Q: The target is the eukaryotic small ribosomal subunit protein uS19c: MARSLWKGPFIAHGIIKKTIFENYTQKNLVIKSYSRRSVILPQWVGFLFEVYNGRKFVSFVITEHMVHHKLGEFASTRKSALYVKT

The starting antibody Fv is: VH: EVQLVESGGALVQPGRSLRLSCAASGFDFSLYEMHWVRQAPGKGLEWVSGIDGLDGSTGYADSVKGRFTISRDNAKNSLYLQVNSLRAEDTALYYCVKNQYVLILPDLEIVVDSYWGQGTLVTVSS VL: DIVMTQFPLSLPVTPGEPASISCRSSQSLQILEGLDSLDWYLQKPGQSPQLLIYLASNRYSGVPDRFSGSGSGTDFTLKISRVEAEDVGVYYCMQNIPPITFGQGTRLEIK

Computed backbone of the complex, before any changes:
């Protein structure tokens, strides 16, 4: 099925996501997540994410400083000190 | 809910200029790639121009390069198309389009968000 | 630019009968293994284009299951298993590898 590559643990998803992110070069790909607890991978840097915060989706671009943090840290309904300002 | 509302189309003489506008709402406009697509009366769809949200990169169809300029005003949630040196073949309904593939985590399902306005009509006639 | 060629350009169909529309691209539309950047739109009379099928074979939300898409690489097909009166309009294939290009359109008419 072209829409679903594989469902499994985060480690397997990370490998699959690496392949997608390395090979997909179009700027029109958006990453949507309902999981605030997902750990941000290095391969995600530069991609636009839509992350659900319990009320709505919050959009942001993944930066290098966000890697290893959780998506939910950047999807708050209030302003957050974790927003990177460089 | 995503809404795209175009305006600025008019009846004009060849060689004149217009600025087309698209008011966007229901999403964080500044981050998303946007496009103009046109359709001449009784004809098919033709992509005209696109602008990236991330770095502001622009692209144009060969038929409009040098005459049309796409831009955006993120403070006003508005997309623009400056159409200069208009010709009869530019007569068309101009659509504002938001179109992107969406990868849904963790299932890795890919879907698409595709939104088109109602269009604004440009008529170029002597 | 990737040239998209549709056939037929005019498709009269008796209600209840199947319909098939072909789209060929001048180069491969594959963006990843198993993923081809080919979308199908329907433009009903007087309306904006509406998405039917994306990435060659995936039905958009709310699209009846009588619509199906198939193909890969350079050859793609949209099928309607049983045409209904509401299916009248012009069908476009679109490729989304910059710059975006469209097929010429296939006008589906009820006969």
């Amino acid at each position: 099925m072209a829409r679903s590559l594989w469902k499994g643990p985060f480690i397997a998803h990370g490998i699959i996501k690496k392949t997608i992110f390395e090979n997909y070069t179009q700027k029109n790909l958006v990453i949507k997540s309902y999981s605030r607890r997902s750990v941000i991978l290095p391969q995600w840097v530069g991609f636009l994410f839509e992350v659900y915060n319990g009320r709505k989706f919050v959009s942001f671009v993944i930066t290098e400083h966000m890697v290893h943090h959780k998506l939910g840290e950047f999807a708050s309904t209030r302003k957050s000190a974790l927003y990177v300002k460089t | 809910e995503v809404q795209l509302v175009e305006s600025g189309g008019a009846l004009v003489q060849p060689g004149r200029s217009l600025r087309l506008s698209c008011a966007a709402s229901g999403f964080d406009f500044s981050l998303y790639e946007m496009h103009w697509v046109r359709q001449a009366p009784g004809k098919g769809l033709e992509w005209v121009s696109g602008i990236d949200g991330l770095d502001g990169s622009t692209g144009y169809a060969d038929s409009v390069k040098g005459r049309f300029t796409i831009s955006r005003d993120n403070a006003k949630n508005s997309l623009y198309l400056q159409v200069n040196s208009l010709r009869a073949e530019d007569t068309a309904l101009y659509y504002c389009v938001k179109n992107q593939y969406v990868l849904i985590l963790p299932d890795l399902e890919i879907v698409v968000d595709s939104y088109w306005g109602q269009g604004t009509l440009v008529t170029v006639s002597s | 630019d990737i040239v998209m060629t549709q056939f037929p350009l005019s498709l009269p169909v008796t209600p209840g009968e199947p319909a098939s529309i072909s789209c060929r691209s001048s180069q491969s539309l594959q963006i990843l293994e198993g993923l081809d950047s080919l979308d199908w739109y329907l433009q009903k009379p007087g309306q904006s284009p509406q998405l039917l099928i994306y990435l060659a074979s995936n039905r958009y939300s709310g699209v009846p299951d009588r619509f199906s898409g198939s193909g890969s690489g350079t050859d793609f097909t949209l099928k309607i298993s049983r045409v209904e009166a509401e299916d009248v309009g012009v069908y476009y294939c679109m490729q989304n590898i910059p710059p975006i290009t469209f097929g010429q359109g296939t006008r589906l008419e009820i006969k």

A: The structures here are predicted, and every binding outcome is computed from their interfaces rather than measured.

Q: Numbering each chain sequentially, what does heavy Y32N/L103P/I104T do?

A: Predicted affinity falls sharply, and no reliable complex emerges. Originally, heavy Y32 lies against target V30 and L48, while heavy L103 forms backbone hydrogen bonds with target V30 and K32. Proline lacks an amide hydrogen and could break that pairing, though its effect is not isolated.

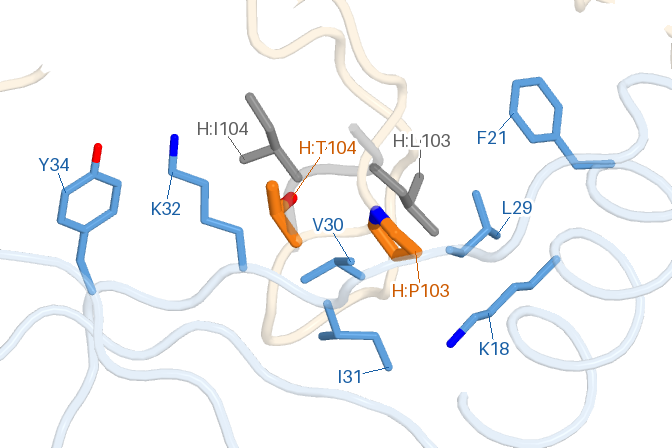
Heavy L103P/I104T near target V30, I31 and K32, with old side chains gray, new ones orange and target residues blue. Dashes in these pictures mark polar contacts in a single prediction; the text goes by what most predictions agree on, which may be fewer bonds.

Q: What about heavy L105R with light L32I?

A: This mutant is expected to be a weaker binder than the start. Heavy R105 keeps leucine's contacts with target I31, S33 and W44, but approaches target K17, which probably repels it. Light I32 touches target T19 instead of I20.

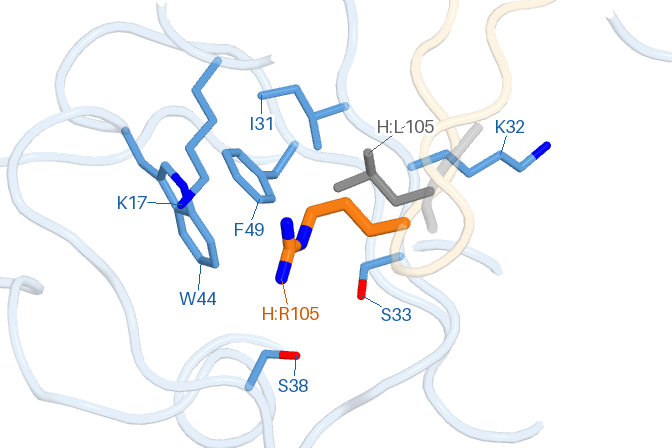
Heavy L105R among target K17, I31, S33 and W44.

Q: And heavy N99R/Y101F/I104V?

A: Predicted affinity hardly moves, so the start remains the current lead. In a shifted pose, heavy F101 keeps the backbone bonds to target N28 and V30 and adds contact with target L29. Heavy R99 and V104 only graze the target.

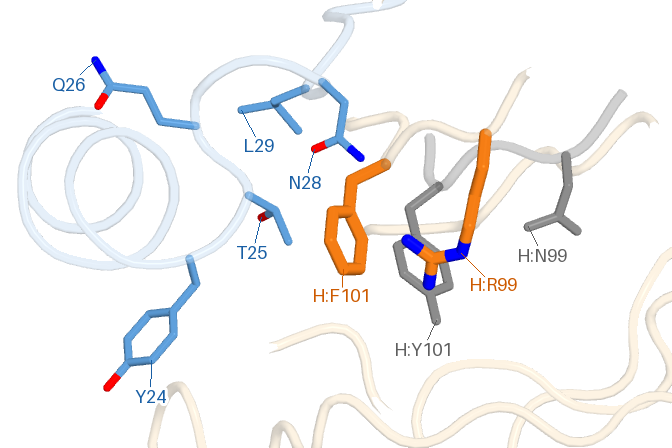
Heavy N99R/Y101F beside target Y24, N28 and L29.

Q: How does heavy D28T/Y32Q fare?

A: Predicted affinity falls. Heavy Y32 covers target V30 and L48 and hydrogen-bonds to target E50 and S59, whereas glutamine scarcely reaches that surface. Losing the ring is the likelier cause, since heavy position 28 only brushes target S59 either way.

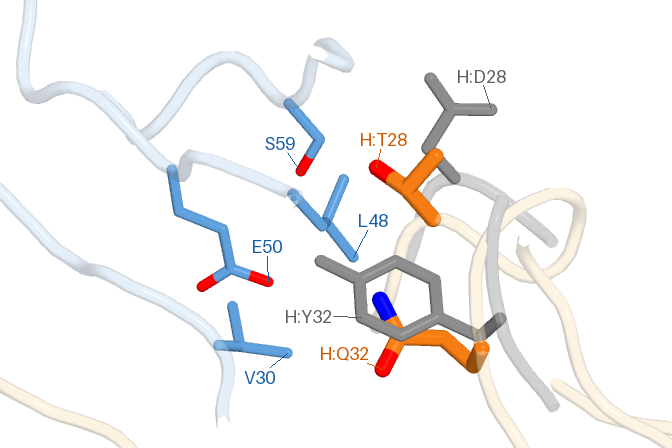
Heavy D28T/Y32Q with target V30, L48, E50 and S59.

Q: What happens with heavy Y32H/Y101F?

A: A weaker binder is expected. Heavy H32 still meets target L48 and bonds to target E50, but the smaller ring loses target V30 and S59. Heavy F101 gains packing against target N28 and L29, apparently too little to compensate.

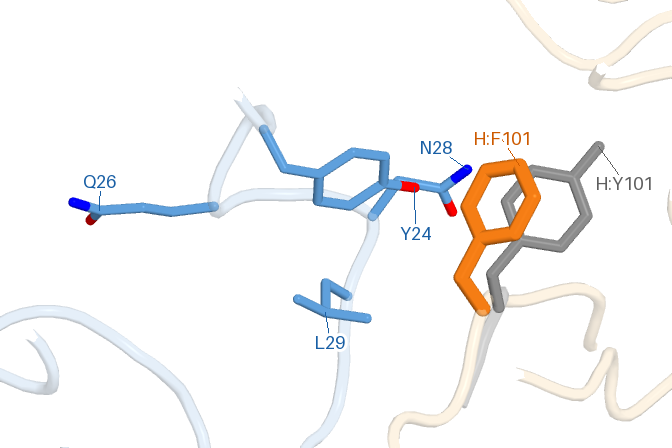
Heavy Y101F near target N28 and L29.

Q: And heavy D107I with light P98A?

A: Predicted affinity stays about level, and neither substitution is kept. Heavy position 107 has no lasting target contact before or after. Light A98 gives up proline's contact with target Q26, while heavy Y101 settles against target N28 and L29.

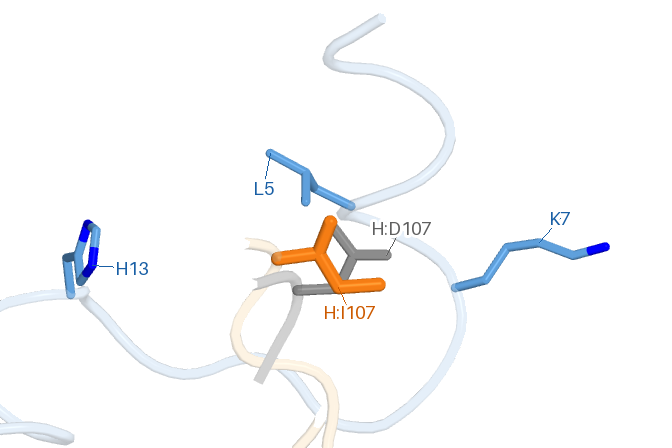
Heavy D107I with target L5, K7 and H13.

Q: What about heavy Y101I/E109K with light L32F?

A: Predicted affinity rises, making this the current lead. Heavy I101 preserves the backbone pairing and adds packing against target N28 and L29. Light F32 spans target helix residues T19 and I20, where leucine reaches only the latter. Heavy K109 makes no steady contact, so added packing is a plausible explanation, though no substitution is isolated.

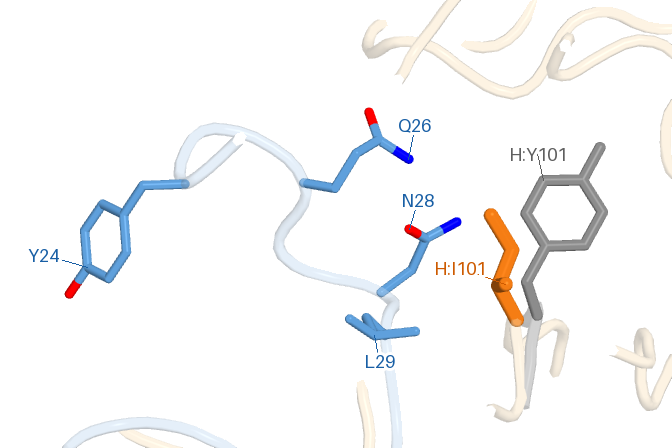
Heavy Y101I beside target N28 and L29.

Q: On that background, what does heavy E33A with light I31Y do?

A: Expected binding is essentially unchanged, so the current lead stands. Light Y31 turns a glancing contact with target Q26 into packing and a hydrogen bond, while heavy A33 loses faint contacts with target K27 and N28. The contacts do not explain the lack of gain.

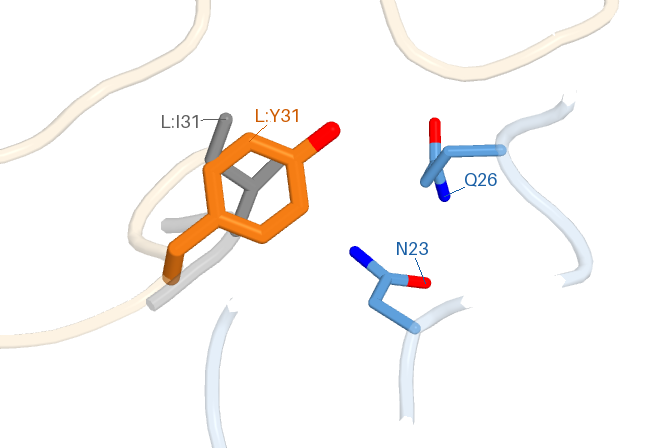
Light I31Y near target N23 and Q26, with the old binder superposed on the new pose.

Q: And heavy L31Y/Y32D?

A: This is expected to be a much weaker binder. Heavy D32 loses tyrosine's packing and hydrogen bonds and puts a negative charge beside target E50. That probably outweighs heavy Y31 extending to target V61.

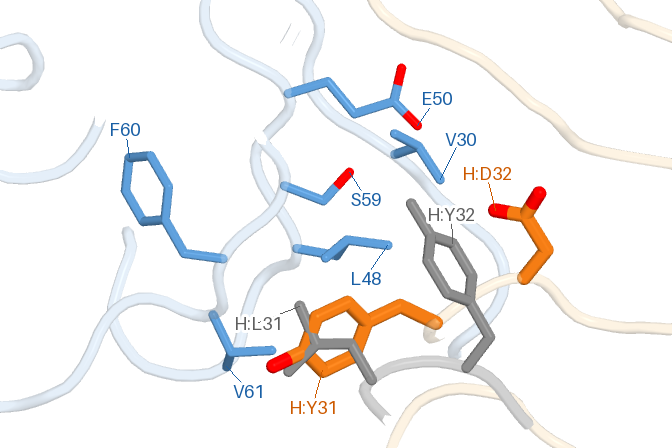
Heavy L31Y/Y32D with target L48, E50, S59 and V61.

Q: How about heavy Y32Q/I101F?

A: Predicted affinity falls steeply. Heavy Q32 retains only the hydrogen bond to target E50. As the pose shifts, the bulkier heavy F101 reaches target F21 and Y24 but loses its backbone bond to target N28. Both substitutions may contribute.

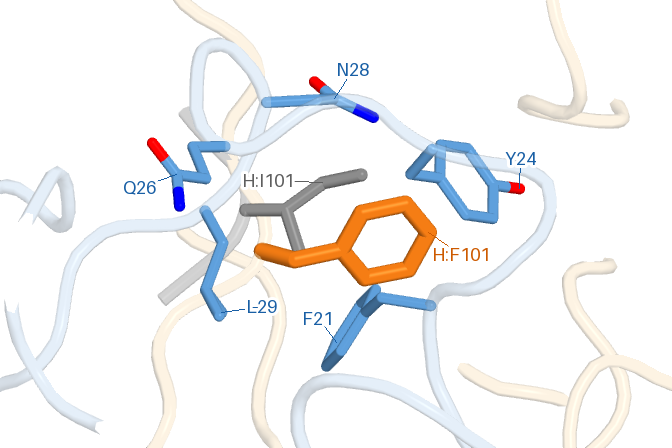
Heavy I101F among target F21, Y24, N28 and L29.

Q: What comes of heavy L54R/L105M?

A: A stronger binder is expected, and this mutant becomes the current lead. Where leucine only grazes, heavy R54 bonds to the backbone of target G46 and rests against target V61. Heavy M105 keeps its contacts with target I31 and K32 and adds target W44 and F49. Flexible, nonpolar methionine plausibly suits this aromatic patch, although the pose also shifts and the credit cannot be divided.

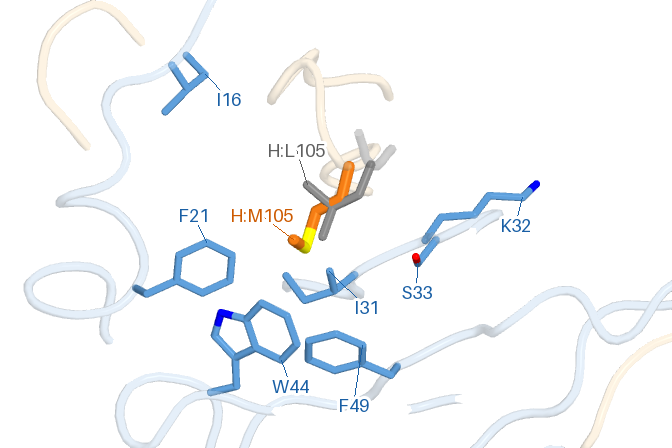
Heavy L105M with target I31, W44 and F49.

Q: And heavy I104V with light F32W/N96R?

A: Predicted affinity falls. Light F32 lies along target I16, T19, I20 and N23, but tryptophan keeps only the first, suggesting a poorer fit to the helix. Light R96 gains a hydrogen bond and packing with target Y24, yet the shifted pose costs heavy I101, L103 and L108 some packing. Heavy position 104 stays peripheral.

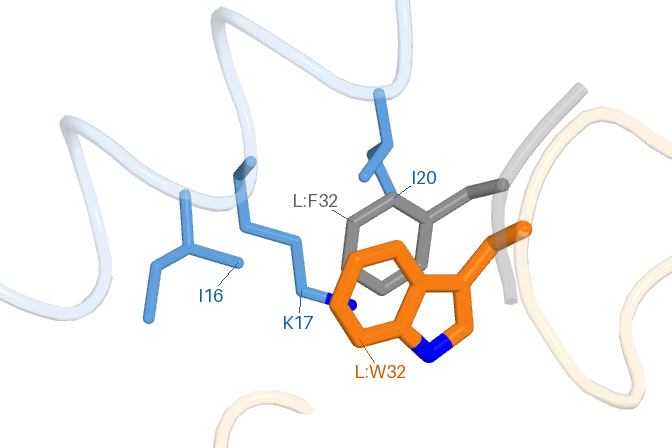
Light F32W near target I16, K17 and I20, with the old binder superposed on the new pose.

Q: What does heavy R54Q/L103Q do?

A: It is expected to be a far weaker binder, with no dependable pose. In the current lead, heavy L103 sits against target F21 and I31, a hydrophobic surface that probably suits a polar amide poorly. Replacing heavy R54, which bonds to target G46, may also matter.

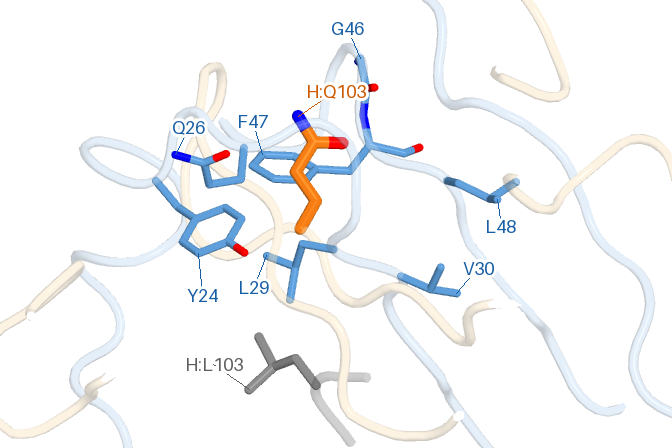
Heavy L103Q, overlaid on the earlier design's pose, with target L29, V30 and F47.

Q: And heavy D52E/R54E/L103N?

A: Predicted affinity falls a long way, again without a trustworthy complex. Heavy N103 is likewise polar where leucine meets nonpolar side chains, and heavy E54 reverses the charge of the residue bonding to target G46. Heavy D52 only skims target K27 beforehand. Their separate effects are unknown.

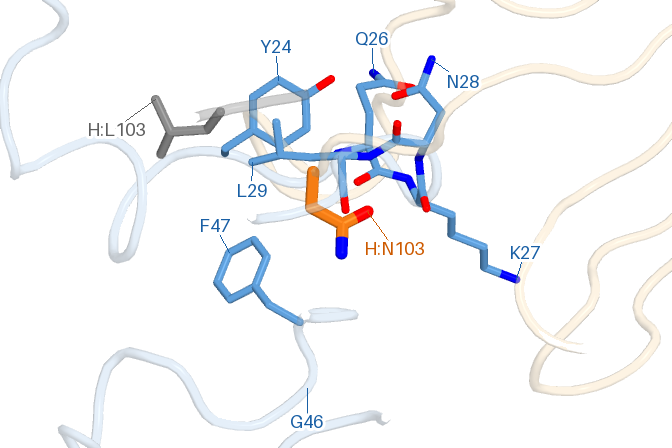
Heavy L103N, overlaid on the earlier design's pose, with target K27, N28 and L29.

Q: How does heavy E33L/P106E fare?

A: Predicted affinity rises, and both substitutions join the current lead. Heavy P106 has no steady contact, whereas glutamate, in a shifted pose, hydrogen-bonds to target S33 and the backbone of target Y34 and S35. A carboxylate plausibly suits the donors along this loop. Heavy L33 also sits more closely against target N28, so either change may help.

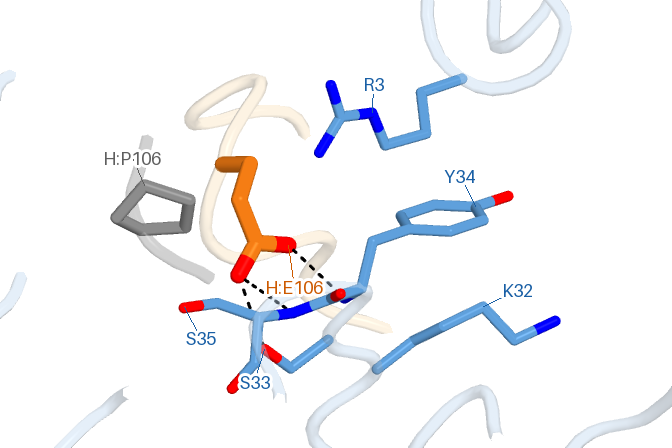
Heavy P106E beside target S33, Y34 and S35.

Q: What about heavy L31F/Y32F/L108F?

A: Predicted affinity holds roughly steady, and the current lead stays. Heavy F32 loses tyrosine's hydrogen bonds but still covers target V30 and L48, suggesting that the ring matters more than the hydroxyl. Compensation is possible, however: heavy F31 adds target F60 and V61, and heavy D28 now bonds to target S59. Heavy F108 keeps target H13 and I16 but loses target F10 and I11.

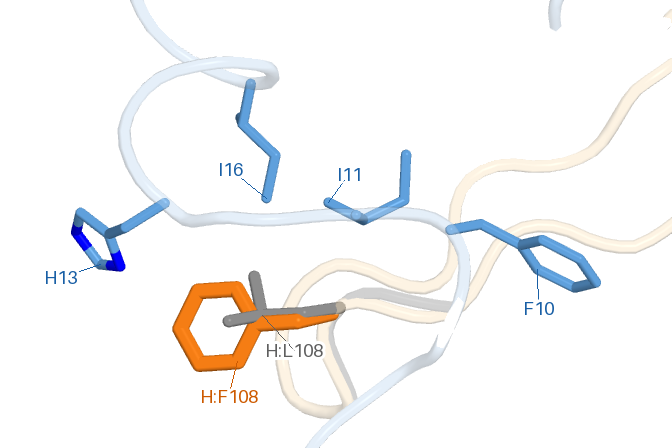
Heavy L108F with target F10, I11, H13 and I16.

Q: And heavy D28Y/R54Y/K109H?

A: Expected binding is much the same, so these are not kept. Heavy Y28 gains packing against target V58 and S59. That may offset heavy Y54 losing arginine's bonds to the backbone of target K27 and G46, and heavy H109 losing lysine's contacts with target W6, G8 and P9.

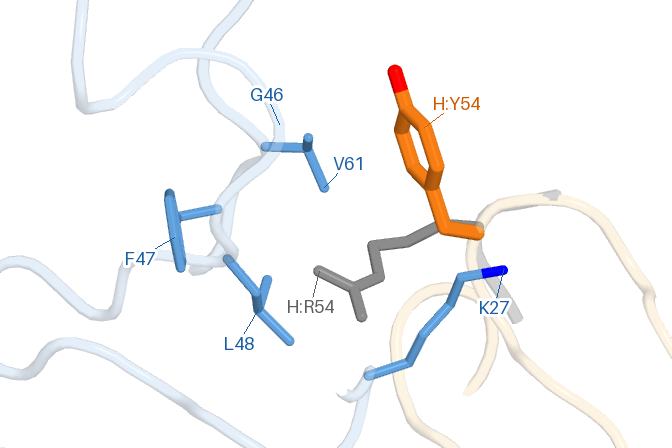
Heavy R54Y near target K27, G46 and V61.

Q: Which design is best overall?

A: It carries heavy E33L/L54R/Y101I/L105M/P106E/E109K and light L32F, and is expected to be a much stronger binder than the start, with a confidently modelled interface: VH: EVQLVESGGALVQPGRSLRLSCAASGFDFSLYLMHWVRQAPGKGLEWVSGIDGRDGSTGYADSVKGRFTISRDNAKNSLYLQVNSLRAEDTALYYCVKNQIVLIMEDLKIVVDSYWGQGTLVTVSS VL: DIVMTQFPLSLPVTPGEPASISCRSSQSLQIFEGLDSLDWYLQKPGQSPQLLIYLASNRYSGVPDRFSGSGSGTDFTLKISRVEAEDVGVYYCMQNIPPITFGQGTRLEIK

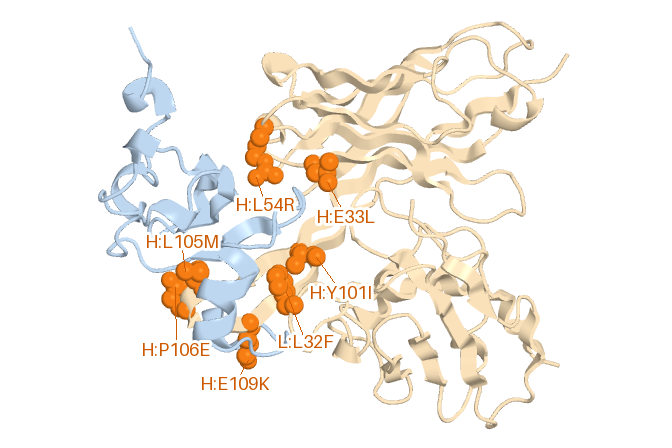
The final complex, with the target pale blue, the binder pale orange and side chains differing from the start as orange spheres.

Q: What does this target want from a binder?

A: The predictions favor a CDR-H3 that pairs its backbone with target N28, V30 and K32 through heavy positions 101, 103 and 105. Nonpolar side chains suit all three: isoleucine against target L29, leucine against target I20 and I31, and methionine against target I31 and W44. They also favor tyrosine, or possibly phenylalanine, at heavy 32, covering target V30 and L48.

Around that core, the favored combinations include heavy E106 by target S33 to S35, heavy L33 by target N28, and light F32 on the target helix. Heavy R54, beside target G46, accompanies a predicted gain but appears replaceable.

The predictions disfavor mutants with smaller polar residues at heavy 32, proline or amides at heavy 103, or like charges facing target E50 or K17. Because the substitutions come in groups, each positional preference remains an inference.